# Redesigning a nanobody against a lactoylglutathione lyase family enzyme

The target was a catechol 2,3-dioxygenase-like lactoylglutathione lyase family enzyme.

Target sequence: MIDHLDHLVLTTADEAACIDFYTRVLGMRLESFGAGRSAFVFGAQKINLHVRGREFEPKAHLPVPGALDLCFIASVPLEDFIRHAEACGQRIIEGPVLRTGAAFRIRSVYLRDPDLNLIEVSERAEA

Starting nanobody, numbered sequentially along the chain: EVQLVESGGGLVQAGGSLRLSCVASGITDGLNYMAWYRQPPGNERDWVATIVREKVRYADSVKGRFTVSRDNAKNTLYLQMNSLEPEDTATYYCWDIVSEIWGQGTLVTVSS

Predicted complex (target, then binder):
Amino acid sequence: MIDHLDHLVLTTADEAACIDFYTRVLGMRLESFGAGRSAFVFGAQKINLHVRGREFEPKAHLPVPGALDLCFIASVPLEDFIRHAEACGQRIIEGPVLRTGAAFRIRSVYLRDPDLNLIEVSERAEA
Amino acid sequence: EVQLVESGGGLVQAGGSLRLSCVASGITDGLNYMAWYRQPPGNERDWVATIVREKVRYADSVKGRFTVSRDNAKNTLYLQMNSLEPEDTATYYCWDIVSEIWGQGTLVTVSS
């Protein structure tokens, strides 16, 4: 029945820091839509943004900032991402390491977003 | 069509001050999602500040010396630069986060 994940919701405690991270560090596009809603767009997917205490209904039962563990596939070589992230003042907390992705093997690094969500950024690993 | 036009650049002595302007047209979200960048001669573009609604985040290299303000009635974003140093010499750009449109830039030269 289900074909794929269309989107998820990120709840942030600090909207400005969150927007800065997902646009400047991760290179996602910010869309603004209806009644003050925002989303980060990347590839064929999006992450809808809620601010803690001002979430739109219906919402997750416990929309806790920092509860996410996300893996993204980079559109650039992983080394280029690492250089960019460090130039933006981000710390790589683990990796590069090999992992099993959904469609292929991946090489990953890990960092934290402003809400301390775990962010894995990966590239396809050679077979 | 989004257009951003920076102005106010020029030559200034070290320790001096300068105010840059960015006049925006065609933006659909007002001045709520903006950034300032700069490009030193022969170098890559460096982040200076990010504006989200009423909150501003600054690069460590400019914090305490640079201040962002805006006049929403004039669709104008300002960058007040105080205590300028020769290392602040760059072409300064405003950036609209939503449309991803850059301005043409304005040159600031800080002499020693």

Every structure, and the effect of every sequence change, was computationally predicted rather than measured.

## 1. S99N and E100N

Our first candidate combined S99N and E100N in CDR3, and it ranked far lower than the starting design, our initial reference. Neither serine nor asparagine at position 99 touched the target steadily. Asn100 still lay against the target's Arg29, but without glutamate's complementary charge. Farther away, the binder's Thr50 and Arg57 stopped packing against the target's Asp20 and Ala16, respectively, so the disturbance apparently spread beyond the loop.

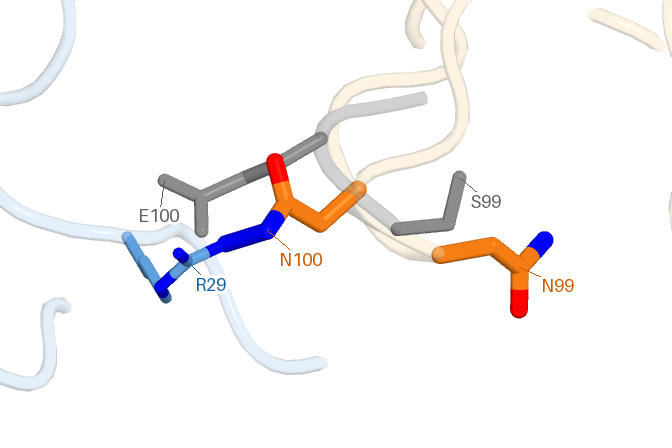
S99N and E100N near the target's Arg29, with old side chains in gray, new ones in orange and target residues in blue, as in all the close-ups. Throughout, dashed lines are the polar contacts of just the one model drawn; only those that persist from model to model count as bonds in the text.

## 2. Y33R

The CDR1 replacement Y33R was predicted to be very harmful. Tyr33 had rested on the target's Ile19 and Leu30, and with arginine there the nanobody could not be placed reliably. A charged, flexible side chain was probably a poor substitute for an aromatic ring on those hydrophobic residues.

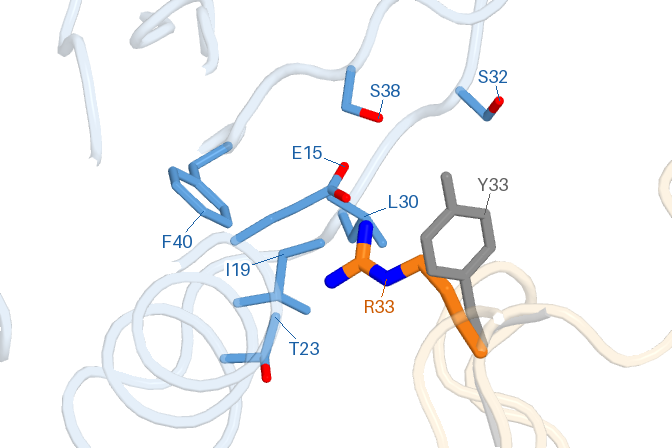
Y33R, overlaid on the reference pose, with the target's Ile19, Thr23 and Leu30.

## 3. Y33F and R53V

Pairing Y33F with R53V in CDR2 gave a far lower rank. Phenylalanine kept the ring that had covered the target's Ile19 and Leu30, giving up only a hydroxyl, while valine could not reproduce Arg53's salt bridge to the target's Glu15. No dependable complex emerged. The lost charge was a plausible cause, but the two replacements could not be separated.

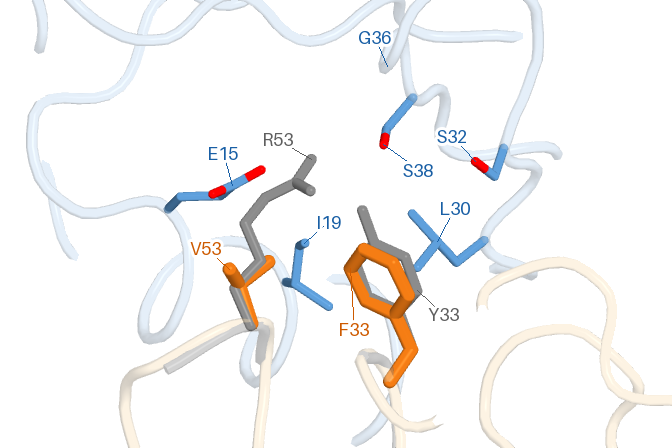
Y33F and R53V, overlaid on the reference pose, with the target's Glu15, Ile19 and Leu30.

## 4. R57T and E100N

The candidate carrying R57T and E100N also ranked far below the reference. In CDR2, Arg57 had lain across the target's Ala16 and Ala17 and formed a salt bridge with its Asp20, while the binder's Glu100 had leaned on the target's Arg29. With both swapped for shorter, neutral residues, the docking became uncertain. This was the second poor showing with E100N, although it had company both times.

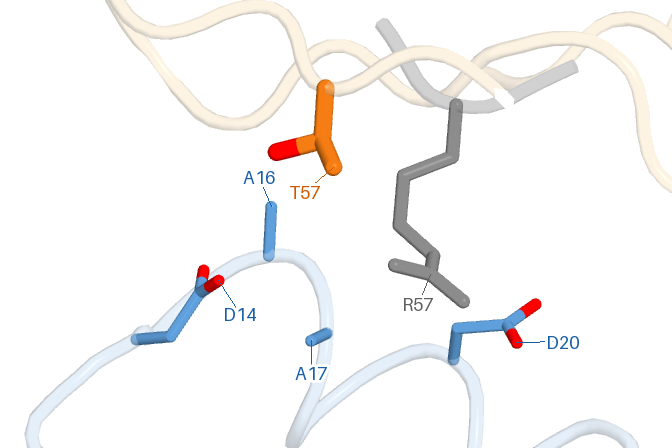
R57T beside the target's Ala16, Ala17 and Asp20.

## 5. V98F

On its own, V98F in CDR3 was predicted to be harmful. Val98 had touched the target's Leu30, and the larger phenylalanine reached Glu31 and Ser32 as well. However, the binder's Thr50 no longer packed against the target's Asp20. The ring may have nudged the nanobody out of position, gaining contact in one place at a cost in another.

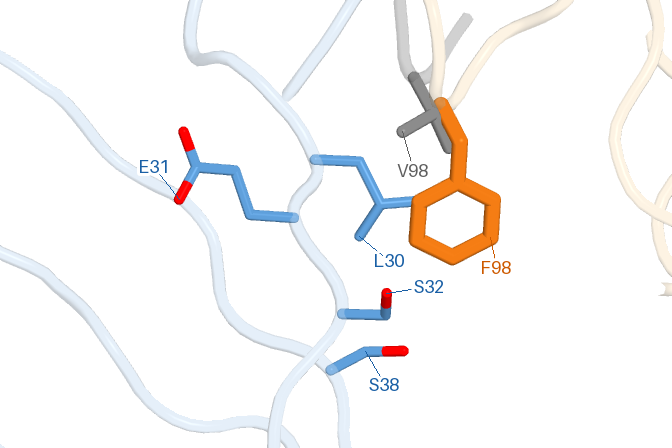
V98F beside the target's Leu30, Glu31 and Ser32.

## 6. R53K and I97L

Together, R53K and I97L ranked higher, and this candidate became the reference. Lys53 preserved both the packing and the salt bridge with the target's Glu15. In CDR3, Ile97 had touched the target's Thr23 and Leu30, whereas Leu97 touched only Leu30 in this model. Both replacements conserved the local chemistry, one positive and one hydrophobic. The contacts did not explain the gain, and neither could take sole credit.

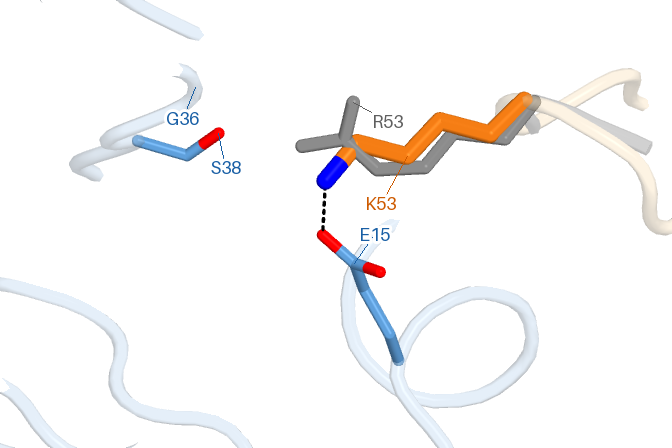
R53K beside the target's Glu15, Gly36 and Ser38.

## 7. T50H and V52F

Two CDR2 replacements, T50H and V52F, sent the rank far below the new reference. Thr50 had made a hydrogen bond to the target's Asp20, and Val52 had nestled against Glu15, Ala16 and Ile19 in the same helical region. The candidate had no trustworthy pose. Two rings were perhaps too bulky where small side chains had sat close to a helix.

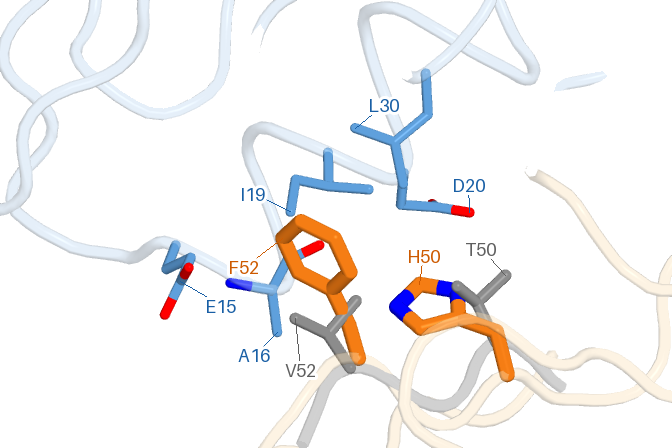
T50H and V52F, overlaid on the reference pose, with the target's Glu15, Ala16, Ile19 and Asp20.

## 8. T50R

The prediction for T50R alone was that it would be very harmful. One might expect arginine to pair well with the target's Asp20, yet exchanging threonine's close packing and hydrogen bond for that possibility left the complex poorly defined. We could infer that size mattered more here than complementary charge.

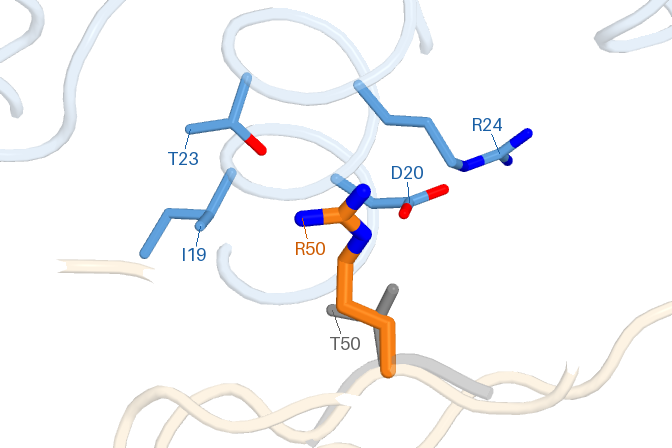
T50R, overlaid on the reference pose, with the target's Ile19, Asp20, Thr23 and Arg24.

## 9. D29S and L97V

With D29S in CDR1 and L97V in CDR3, the candidate ranked far lower. The binder's Asp29 had formed a hydrogen bond with the target's Ser32, which the new serine only grazed. Val97 kept leucine's contact with the target's Leu30 and also met Thr23, although it was one carbon smaller. Either the missing bond or a poorer hydrophobic fit might have been responsible.

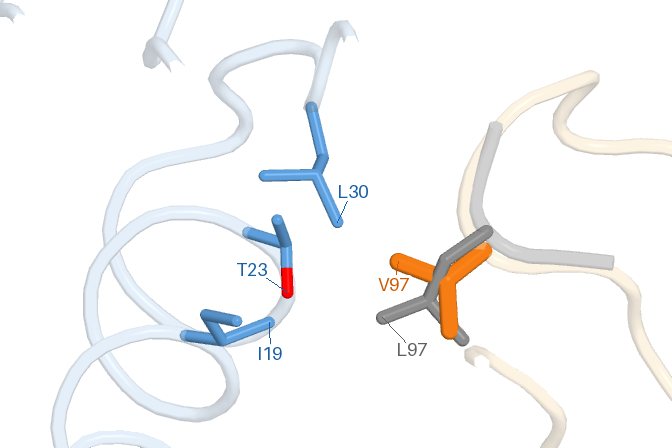
L97V beside the target's Ile19, Thr23 and Leu30.

## 10. R57N and V98T

The combination of R57N and V98T was predicted to be harmful. Arg57 had covered the target's Ala16, Ala17 and Asp20, but asparagine scarcely reached them and made no salt bridge. Thr98 stayed on the target's Leu30, with a hydroxyl in place of one of valine's methyl groups. Both replacements offered less nonpolar surface, which may have accounted for the decline.

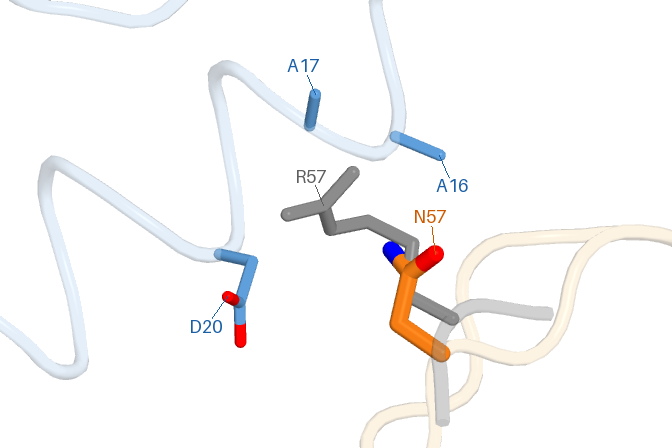
R57N beside the target's Ala16, Ala17 and Asp20.

## 11. L97V and V98I

Next came L97V with V98I, a pair that ranked far lower than the reference. Both binder positions touched the target's Leu30 before and after, so the contacts offered no explanation. In effect, one carbon had moved to the neighboring side chain. That suggested that precise shape mattered here, beyond simply being hydrophobic.

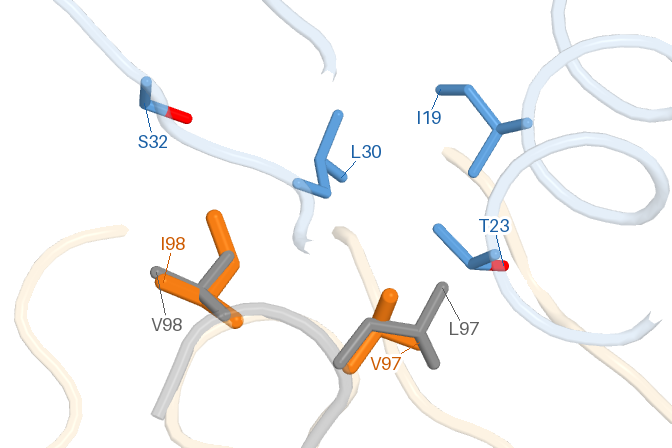
L97V and V98I beside the target's Ile19, Thr23, Leu30 and Ser32.

## 12. L97Q and E100S

Making L97Q and E100S together was predicted to be very harmful. Glutamine brought a polar amide to the position that had rested on the target's Leu30, and serine removed the negative charge beside its Arg29. The nanobody found no convincing placement, and either change to CDR3 could have been the cause.

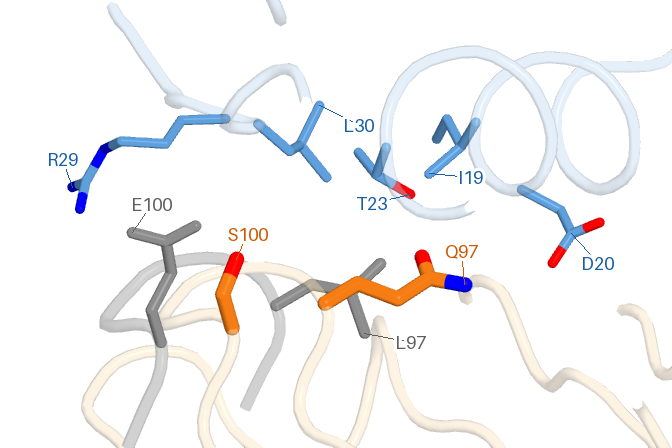
L97Q and E100S near the target's Thr23, Arg29 and Leu30.

## 13. R57I

The single replacement R57I was predicted to be helpful, and it joined Lys53 and Leu97 in the reference. Isoleucine gave up the salt bridge to the target's Asp20 but still packed against Ala16, Ala17 and Asp20. The charge was therefore dispensable, and a compact hydrocarbon probably suited the two alanines better. The threonine and asparagine tried earlier would have covered them less well, although each had come with a second replacement.

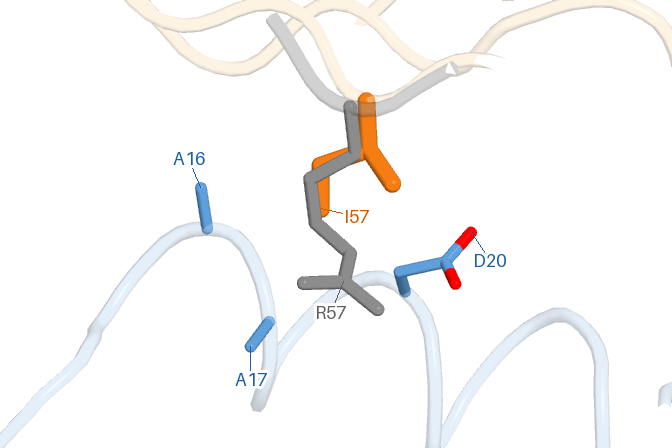
R57I beside the target's Ala16, Ala17 and Asp20.

## 14. T50Q and L97I

A candidate with T50Q and L97I ranked far lower than this updated reference. Thr50 had been hydrogen-bonded to the target's Asp20, and Leu97 by now touched both Thr23 and Leu30 on the target. After the replacements, the pose was unreliable. Because the starting design had accommodated Ile97, suspicion fell mainly on glutamine, another larger residue at position 50.

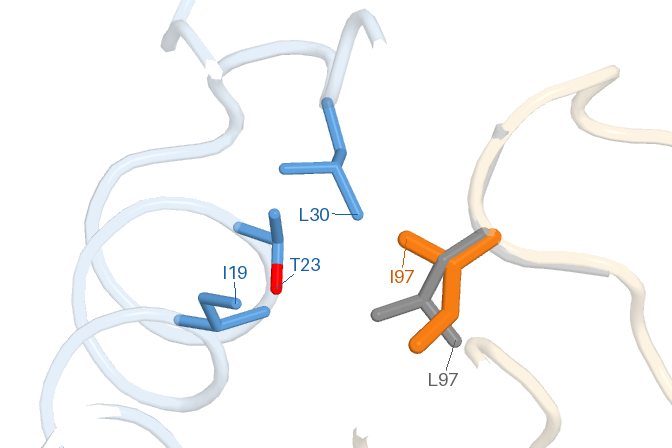
L97I, overlaid on the reference pose, with the target's Ile19, Thr23 and Leu30.

## 15. D29S

Tested alone, D29S was predicted to be harmless, ranking about level with the reference, which kept Asp29. The hydrogen bond to the target's Ser32 disappeared, and Ser29 made no lasting contact. That bond evidently contributed little. This pointed to L97V as the likelier problem in the ninth candidate, although the reference had changed since then.

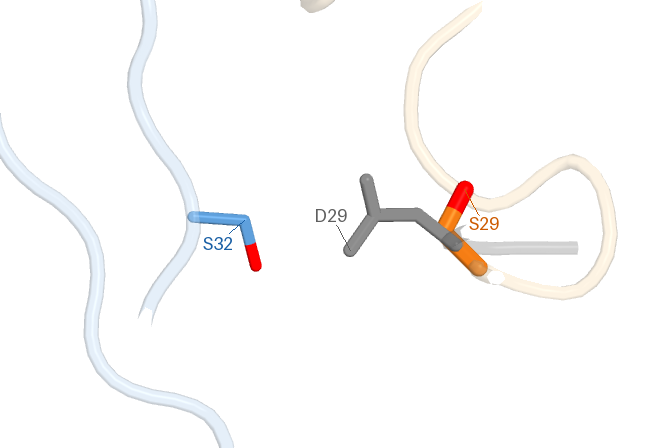
D29S near the target's Ser32.

## 16. D29F and K53Y

The rank fell far lower with D29F and K53Y. Phenylalanine could not keep Asp29's hydrogen bond to the target's Ser32, tyrosine could not keep Lys53's salt bridge to its Glu15, and no clear docking resulted. Since the hydrogen bond had seemed expendable, the lost positive charge was a reasonable suspect, though either ring might also have clashed.

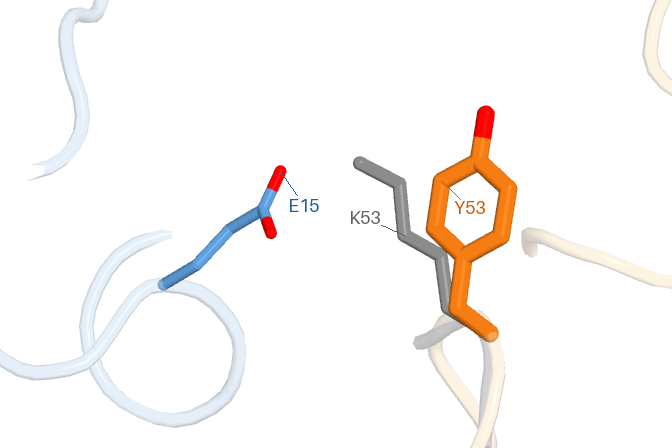
K53Y, overlaid on the reference pose, with the target's Glu15.

## 17. L97R

The replacement L97R was predicted to be very harmful. Like leucine, arginine lay against the target's Thr23 and Leu30, and it even added a hydrogen bond to Thr23. But the binder's neighboring Val98 lost its hold on Leu30. The new bond apparently could not compensate for a charge at this hydrophobic patch and the disturbed packing next door.

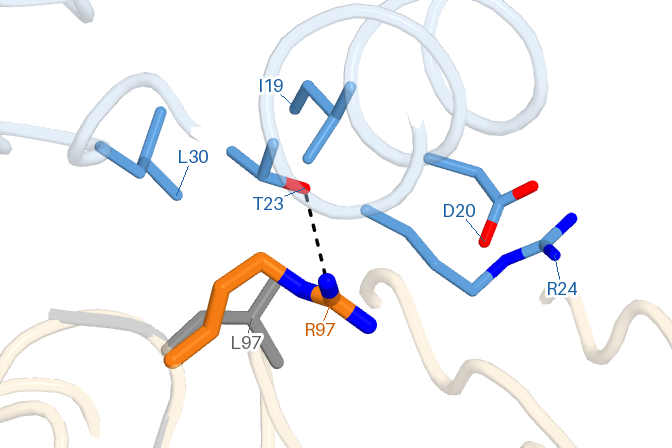
L97R beside the target's Ile19, Thr23 and Leu30.

## What the predictions favored

The best design carried R53K, R57I and I97L. It ranked far higher than the starting nanobody, and its interface was predicted with confidence.

Final sequence: EVQLVESGGGLVQAGGSLRLSCVASGITDGLNYMAWYRQPPGNERDWVATIVKEKVIYADSVKGRFTVSRDNAKNTLYLQMNSLEPEDTATYYCWDLVSEIWGQGTLVTVSS

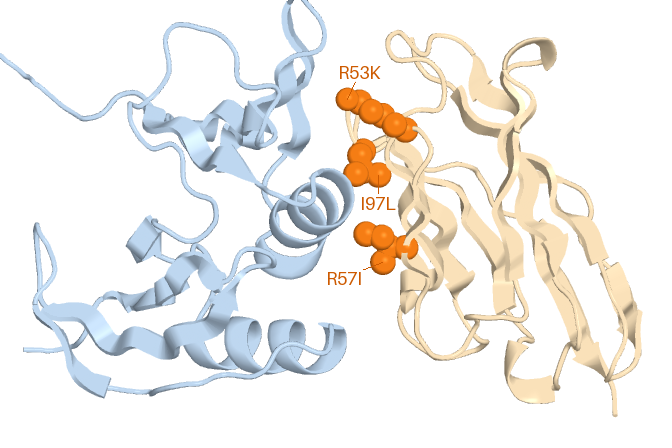
The whole final complex, with the target in pale blue, the binder in pale orange and the side chains that differ from the start as orange spheres.

On the target's patch of Ile19, Thr23 and Leu30, the predictions favored well-fitted, largely nonpolar side chains: the binder's Tyr33, Leu97 and Val98. Along the target's helix, they favored small Thr50 bonded to Asp20, compact Val52 against Ala16 and Ile19, and hydrophobic Ile57 over Ala16 and Ala17. The binder's Lys55 and framework Trp47 also touched the target, at Ala16 and Arg24 respectively, but were never varied.

The preferred designs kept a positive residue at binder position 53 facing the target's Glu15, and Glu100 beside its Arg29, although those charges were only ever removed alongside other replacements. The binder's hydrogen bond from position 29 and its salt bridge from position 57 appeared optional.

The predictions argued against arginine at binder positions 33 or 97, anything larger at 50, a bulky ring at 98 and, less certainly, valine at 97. Overall, they favored a close fit over extra contacts that disturbed the existing packing.